# Side-chain changes in a nanobody designed against a winged helix-turn-helix protein

Target, a winged helix-turn-helix domain-containing protein from Xanthomonadaceae: MPRKHQTEKLLTALRQRPMTAAEIWRELSIARASARVYDLRAAGYDIRSQEITVRNQDGEPCRVARYSLGSAQQSLIPSHPGRGVITQ

Starting nanobody (VHH, 118 residues): QVQLQESGGGLVQAGGSLRLSCAGSGRTLSNLEVAWFRQAPGKEREFVSSIRWANGYTVYRDSVKGRFTIARDNAANAVYLQMNSLKPEDTAVYYCAAFDEASQSSYWGQGTQVTVSS

Co-folded model of the target and the binder:
Amino acid sequence: MPRKHQTEKLLTALRQRPMTAAEIWRELSIARASARVYDLRAAGYDIRSQEITVRNQDGEPCRVARYSLGSAQQSLIPSHPGRGVITQ
Amino acid sequence: QVQLQESGGGLVQAGGSLRLSCAGSGRTLSNLEVAWFRQAPGKEREFVSSIRWANGYTVYRDSVKGRFTIARDNAANAVYLQMNSLKPEDTAVYYCAAFDEASQSSYWGQGTQVTVSS
């Protein structure tokens, strides 16, 4: 899967919810989430990282990044004809 | 850091069975989540199944539930995908992959071809 397609796929998913690297790997088949996050940031997207605690495969706590799109760059789906959404 | 080698692919008639193997080398798989993905020609790579090694928790895509079984083998440092009741729609290159929660890194094998003829 080309990097541009992976980056677009990641952006689309982050518009819907935050994701960890494990979720990105499992659900989007993206091998290196941090590289695609870097690409999105370089393209001007406000991708935020929240450190959260998850349990690793051995059951031990570890701190991982949960990536999210900043709320100013999220949008509702503008498919409702009567809505008149103005995006900047 | 870990090398993954798939095997067991081949040509099989619809309704038949095949067992894929994913052997890990360079390190144990025991602290990883190991998964199978597949990619058919002209389609995106898709998740098939995974097993979290430490507790045996398994996940399956809906279309393979009841037909495919993922299992681990500690002695062989390997994961298997038993594929039963195969359909032509299961034709794809199957990739073994692993994810390390501690390092947030993933690893991928080179793939094995599965072809299901009608």
């Amino acid at each position: 899967m080309p990097r541009k397609h992976q980056t677009e796929k990641l952006l689309t998913a982050l518009r819907q919810r935050p994701m960890t690297a494990a979720e990105i790997w499992r659900e989007l088949s993206i091998a290196r989430a941090s590289a695609r996050v870097y690409d999105l940031r370089a393209a001007g997207y406000d991708i935020r990282s929240q450190e959260i605690t998850v349990r690793n495969q051995d059951g031990e706590p570890c701190r991982v990044a949960r990536y999210s799109l900043g709320s100013a760059q999220q949008s509702l789906i503008p498919s409702h004809p009567g809505r008149g959404v103005i995006t900047q | 850091q870990v090398q993954l080698q798939e095997s067991g692919g081949g040509l099989v008639q619809a309704g038949g069975s095949l067992r894929l193997s994913c052997a890990g080398s360079g390190r144990t798989l025991s602290n990883l989540e190991v998964a199978w993905f597949r990619q058919a020609p002209g389609k995106e790579r898709e998740f098939v199944s995974s097993i979290r090694w430490a507790n045996g928790y398994t996940v399956y895509r809906d279309s393979v539930k009841g037909r495919f079984t993922i299992a681990r083998d500690n002695a062989a440092n390997a994961v298997y995908l038993q594929m039963n009741s195969l359909k032509p729609e299961d034709t794809a290159v199957y990739y073994c992959a692993a994810f390390d929660e501690a390092s947030q890194s993933s690893y991928w094998g080179q793939g094995t071809q599965v072809t299901v003829s009608s």

The target site comprises helix residues H5, K9, A21, A22, W25 and R26, strand residues V54, R55, N56, C62 and V64, and loop residues M1, S29, I30, A31, R32, Q57 and D58. Numbering runs sequentially along each chain and follows no antibody scheme.

All structures and binding outcomes here are computed predictions, and none comes from an experiment. Each mutant is compared with its parent, the best design up to that point. The first parent is the starting nanobody, which has no reliable modelled position on the target.

## F99N

F99N, in CDR3, ranks worse than the parent. A large aromatic side chain becomes a small amide, but neither design docks convincingly, so contacts cannot explain the difference.

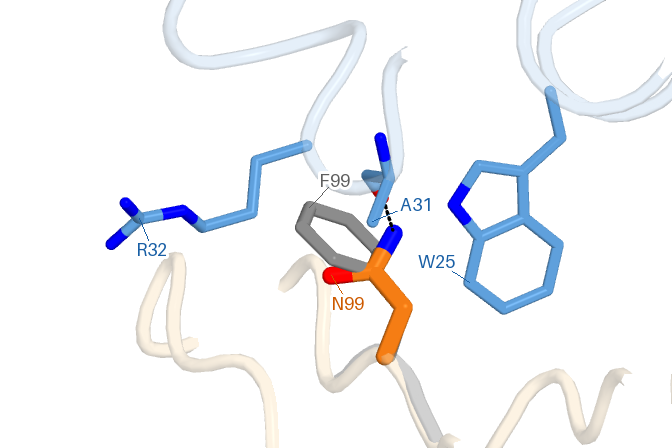
F99N near target W25, A31 and R32, with the parent overlaid on the mutant's pose and the old side chain gray, the new one orange and target residues blue. Only one of the repeated predictions is pictured each time, with dashes for its possible hydrogen bonds; only those that persist from model to model count as bonds in the text.

## E33W

E33W, in CDR1, reduces predicted binding. It trades a negative charge for a bulky indole ring, and the binder's placement remains uncertain.

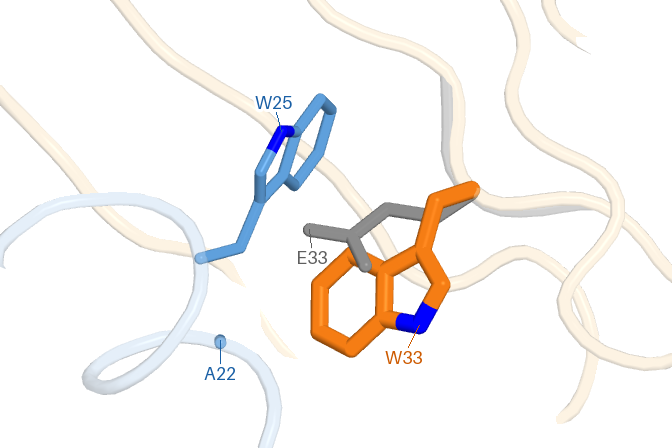
E33W near target A22 and W25, with the parent overlaid on the mutant's pose.

## A54T

The CDR2 change A54T is expected to hurt. Threonine adds a branch and a hydroxyl, but no dependable pose emerges to show their effect.

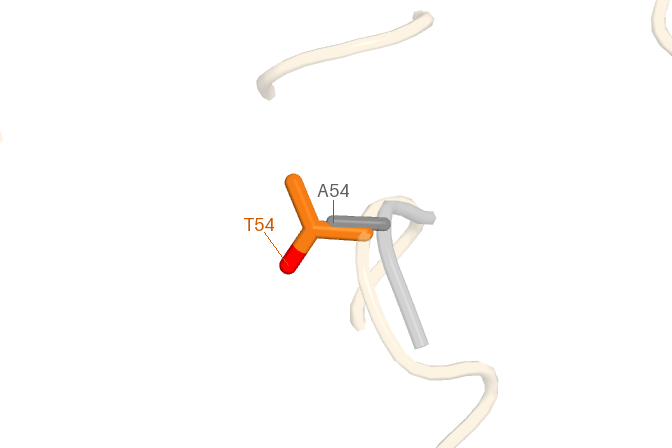
A54T, with the parent overlaid on the mutant's pose and no target residue close enough to draw.

## N31Y and S106M

Together, N31Y in CDR1 and S106M in CDR3 rank worse. Both replace small polar residues with larger, more hydrophobic ones. The complex is still poorly defined, and their effects cannot be separated.

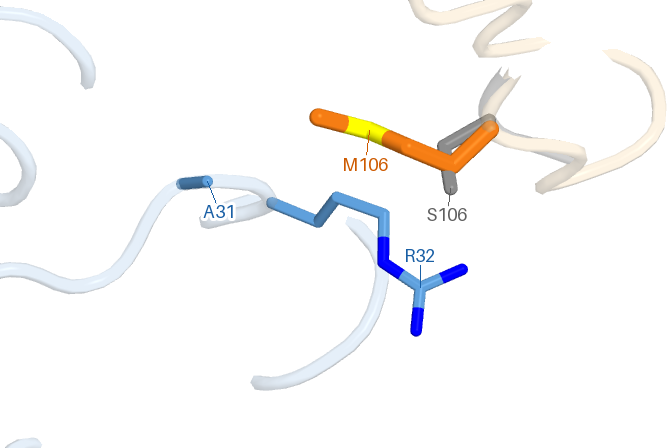
S106M near target A31 and R32, with the parent overlaid on the mutant's pose.

## E101Y

E101Y, in CDR3, greatly improves predicted binding. With glutamate there is no settled interface, whereas the tyrosine packs against target A22, V54, N56, Q57 and C62. It also hydrogen-bonds to target R26 and, through a backbone interaction, to Q57. A broad ring with a polar tip plausibly anchors the binder by bridging the helix and the strands. This mutant becomes the parent.

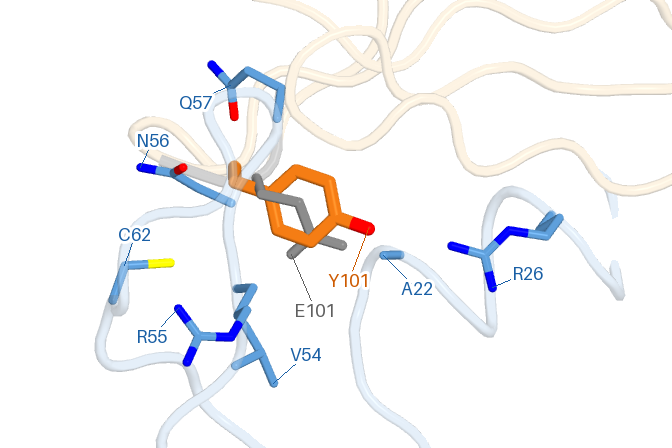
E101Y with target A22, R26, V54, R55, N56, Q57 and C62.

## R52N and A102P

Combining R52N in CDR2 with A102P in CDR3 ranks far worse, and the pose becomes unreliable. In the parent, binder R52 hydrogen-bonds to the backbone of target R55, while binder A102 has no consistent partner. Asparagine may be too short for that bond, or proline may distort the loop beside Y101; either could be responsible.

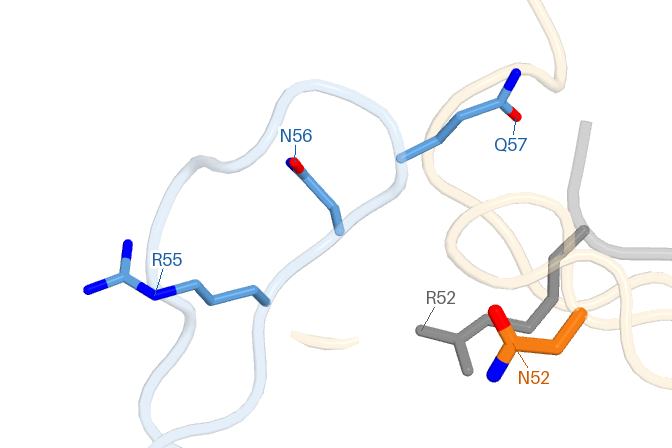
R52N with target R55, N56 and Q57.

## Y101H

Predicted binding falls sharply with Y101H, and the defined interface is lost. Histidine is aromatic too, but smaller and more polar. It probably cannot cover the surface around target A22 and N56 while also reaching R26, as tyrosine does.

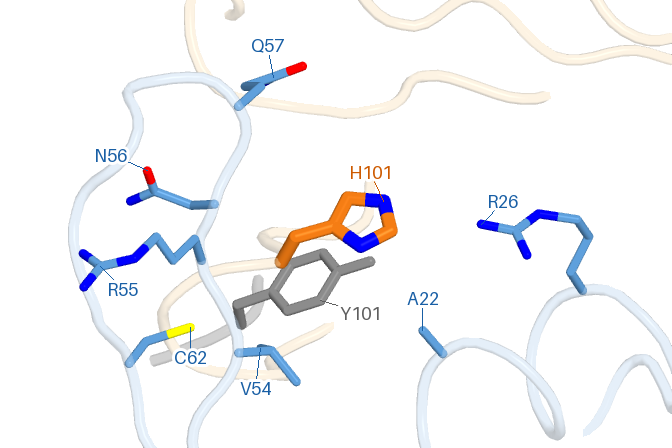
Y101H with target A22, R26, V54, R55, N56, Q57 and C62.

## Y101L and A102N

The CDR3 pair Y101L and A102N ranks worse. Leucine retains only the packing on target N56 and loses tyrosine's hydrogen bonds, although binder N102 gains a hydrogen bond to N56. Elsewhere, binder A54 loses its backbone bond with target Q57 and its packing on D58, and binder S106 leaves target W25. The new bond apparently does not offset these losses, though neither change is tested alone.

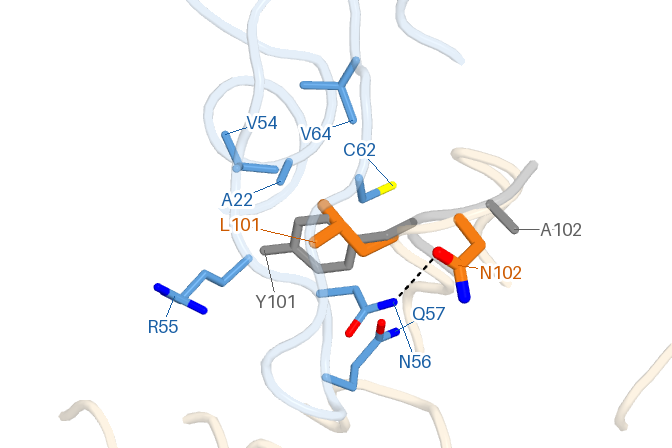
Y101L and A102N with target A22, V54, R55, N56, Q57, C62 and V64.

## A97M

A97M, at the base of CDR3, is expected to hurt badly. The parent's alanine packs against target W25, and with methionine the binder no longer docks reliably. The likely reason is that the indole leaves room for a methyl group but not a long side chain.

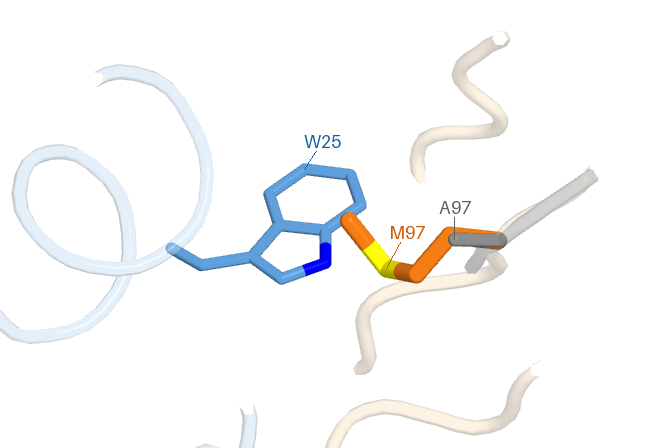
A97M near target W25, with the mutant overlaid on the parent's pose.

## S106Q

S106Q, in CDR3, ranks far below the parent. Serine lies against target W25 and hydrogen-bonds to the backbone of target A31. Glutamine can also form hydrogen bonds, yet the pose becomes uncertain, suggesting that its length is a problem where the chains approach closely.

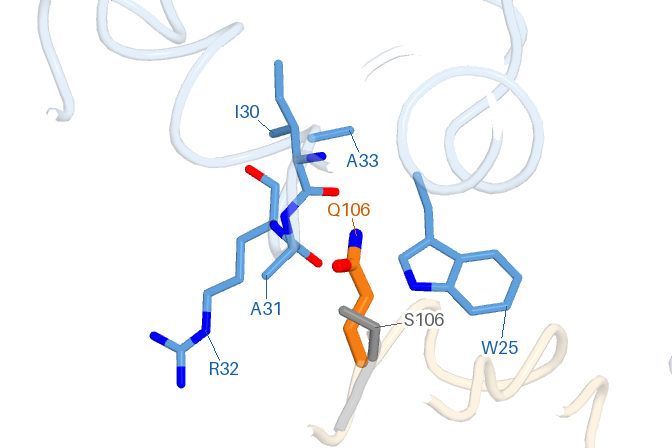
S106Q near target W25, I30, A31, R32 and A33, with the mutant overlaid on the parent's pose.

## E33D and F99W

With E33D in CDR1 and F99W in CDR3, predicted binding is greatly reduced and no trustworthy pose remains. Binder E33 packs on target W25 and forms a salt bridge with R26, while binder F99 rests on target A21, A22 and W25. Aspartate keeps the charge with less reach, and tryptophan enlarges the ring. Either could upset the fit against this helix.

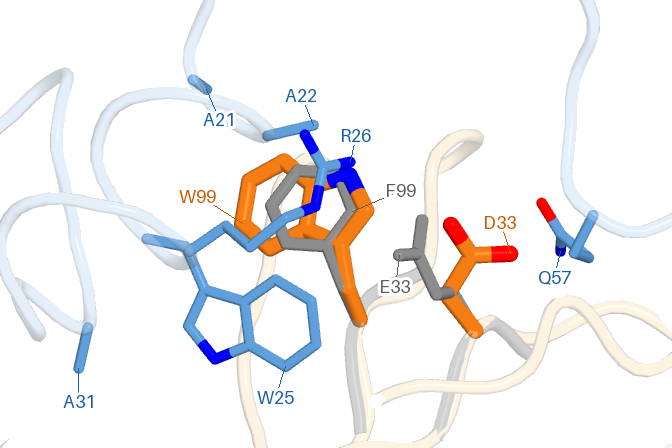
F99W and E33D near target A21, A22, W25, R26, A31 and Q57, with the mutant overlaid on the parent's pose.

## A54Q and Y101A

A54Q in CDR2, paired with Y101A in CDR3, ranks much worse and leaves the docking unresolved. Binder A54 has a backbone-to-backbone hydrogen bond with target Q57 and packs on D58, an arrangement glutamine might crowd. Removing the Y101 ring could alone explain the result, given Y101H, so little can be concluded about binder position 54.

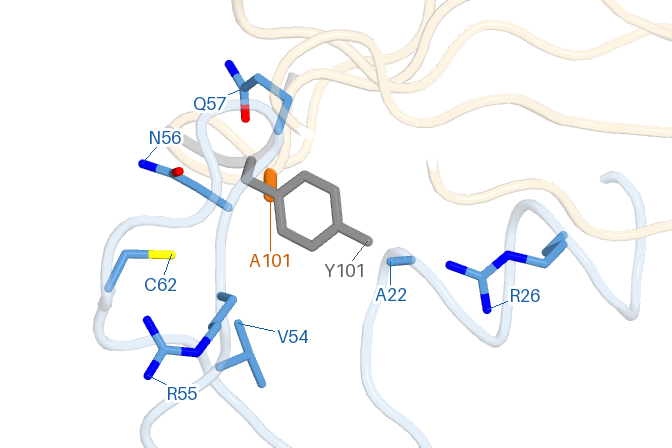
Y101A near target A22, R26, V54, R55, N56, Q57 and C62, with the mutant overlaid on the parent's pose.

## F99Y

F99Y reduces predicted binding. The ring still lies on target A21, A22 and W25, and tyrosine adds a hydrogen bond to the A22 backbone. However, binder framework residue W108 loses contact with target A31. Accommodating the hydroxyl may shift the binder enough to cost more than the bond returns.

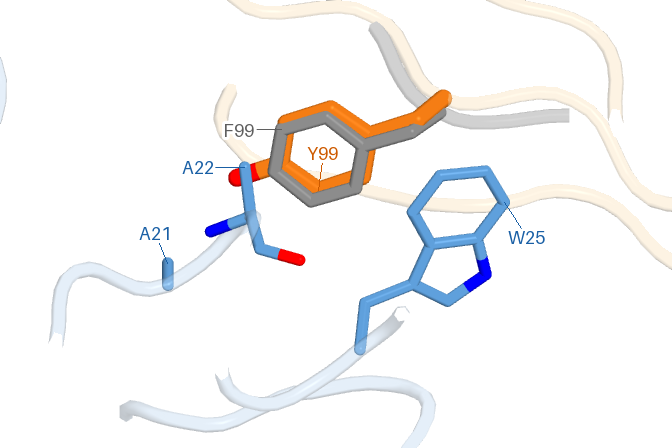
F99Y with target A21, A22 and W25.

## Y101E and Q104E

Y101E and Q104E, both in CDR3, are together expected to hurt. The binder adopts a different pose, with E101 giving up tyrosine's broad contacts to pack on target A21 and A22 and hydrogen-bond to their backbone. Binder residue 104 moves from target A21 and V64 to target R32, A33 and S34, hydrogen-bonding to the last two.

Binder N31 loses its backbone bond to target Q57, binder E33 leaves target W25, and binder F37 leaves target S29. The new polar contacts seem a poor exchange for the parent's arrangement.

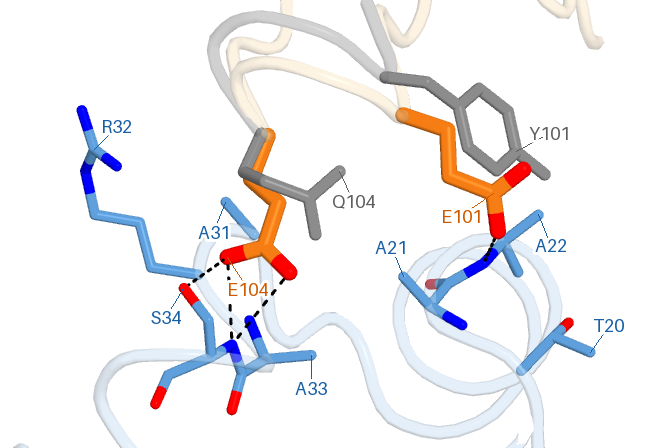
Y101E and Q104E near target T20, A21, A22, A31, R32, A33 and S34, with the parent overlaid on the mutant's pose.

## N31T and N55S

N31T in CDR1 and N55S in CDR2 together improve predicted binding. Threonine preserves the backbone hydrogen bond to target Q57. Binder N55 has no regular contact, and its serine replacement only grazes Q57, while binder R52 gains packing on that residue. The loops may settle better around Q57, but the differences are subtle and neither change can be credited alone. Both are carried forward.

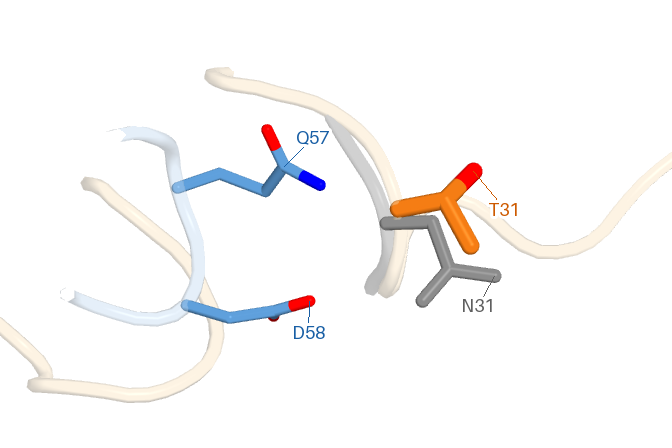
N31T with target Q57 and D58.

## F99W

F99W alone, made on the new parent, ranks far worse. Tryptophan contacts target A21, A22 and W25 just as phenylalanine does, but binder Q104 loses its packing on A21. The larger ring may displace neighboring CDR3 residues, although the contacts do not fully explain so large a drop.

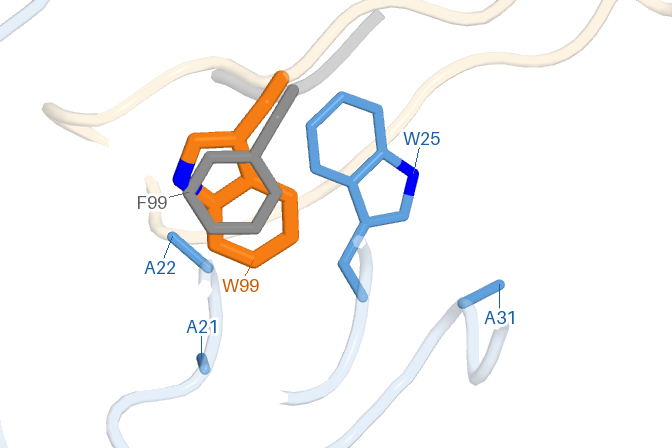
F99W with target A21, A22, W25 and A31.

## S106G

Predicted binding improves with S106G. Glycine gives up serine's packing on target W25, and the link to target A31 becomes a backbone-to-backbone hydrogen bond. Binder W108 also gains packing on target S29. Removing the side chain probably lets CDR3 lie closer to this target loop, consistent with the poor result for glutamine. The change is retained in the parent.

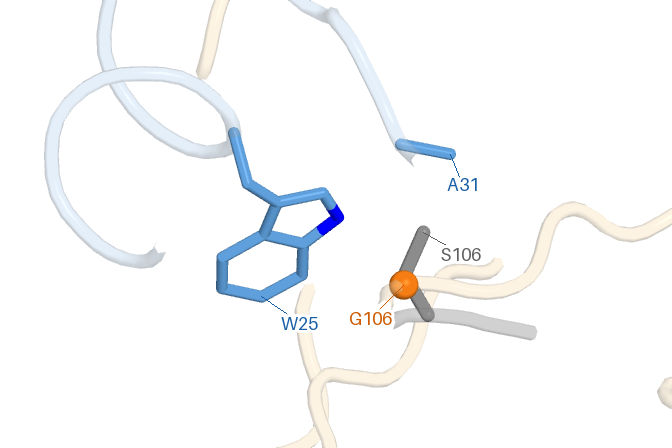
S106G with target W25 and A31.

## Y101T

Y101T is expected to weaken binding substantially. In this parent, tyrosine packs on target A22 and N56 and hydrogen-bonds to R26, whereas threonine merely brushes target Q57 and C62. Binder T31 also loses its bond to target Q57, and binder A54 its packing on D58. A hydroxyl on a short side chain seems unable to replace the ring, which may help hold CDR1 and CDR2 against the target.

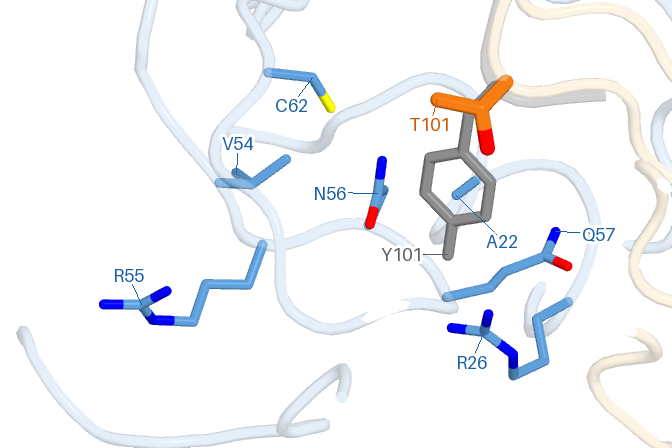
Y101T with target A22, R26, V54, R55, N56, Q57 and C62.

## Final design and the target's preferences

The best design carries N31T, N55S, E101Y and S106G. It ranks far above the start and has a confidently predicted interface.

Final sequence: QVQLQESGGGLVQAGGSLRLSCAGSGRTLSTLEVAWFRQAPGKEREFVSSIRWASGYTVYRDSVKGRFTIARDNAANAVYLQMNSLKPEDTAVYYCAAFDYASQSGYWGQGTQVTVSS

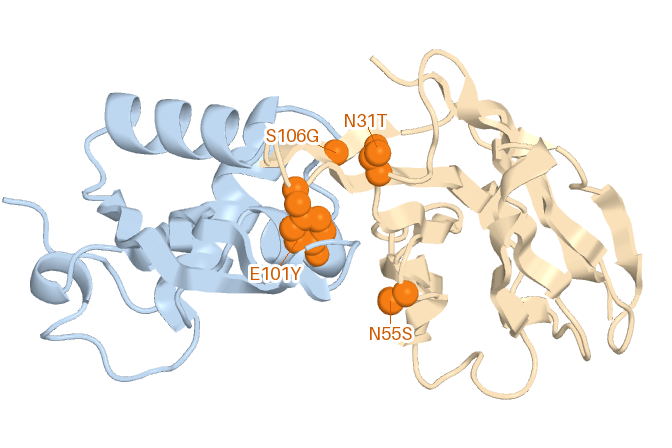
The whole final complex, with the target pale blue, the binder pale orange and side chains that differ from the start as orange spheres.

The predictions most clearly favor tyrosine at binder position 101, packing on target A22 and N56 and hydrogen-bonding to R26. Every replacement tried, alone or in a pair, ranks lower. At binder position 99 they favor phenylalanine, whose plain ring suits target A21, A22 and W25 better than tyrosine or tryptophan.

Around target W25 and A31, small residues are preferred: alanine at binder position 97 and glycine at 106. Binder E33 and A35 also pack on W25, and E33 offers a complementary charge to target R26. The target's Q57–D58 loop is met by binder T31, R52 and A54, although R52 also brings a like charge near R26. Binder Q104 rests on target A21 and V64.

The framework contributes as well, though its residues are not varied here. Binder F37 packs on target W25, R26 and S29, F47 on R26, and W108 on S29 and A31. Binder R45 packs and forms a backbone hydrogen bond with target S29, while binder E44 hydrogen-bonds to target H5 and forms a salt bridge with K9.

The predictions argue against shrinking binder residue 101, enlarging residues 97, 99 or 106, and adding hydrogen bonds at the expense of existing packing.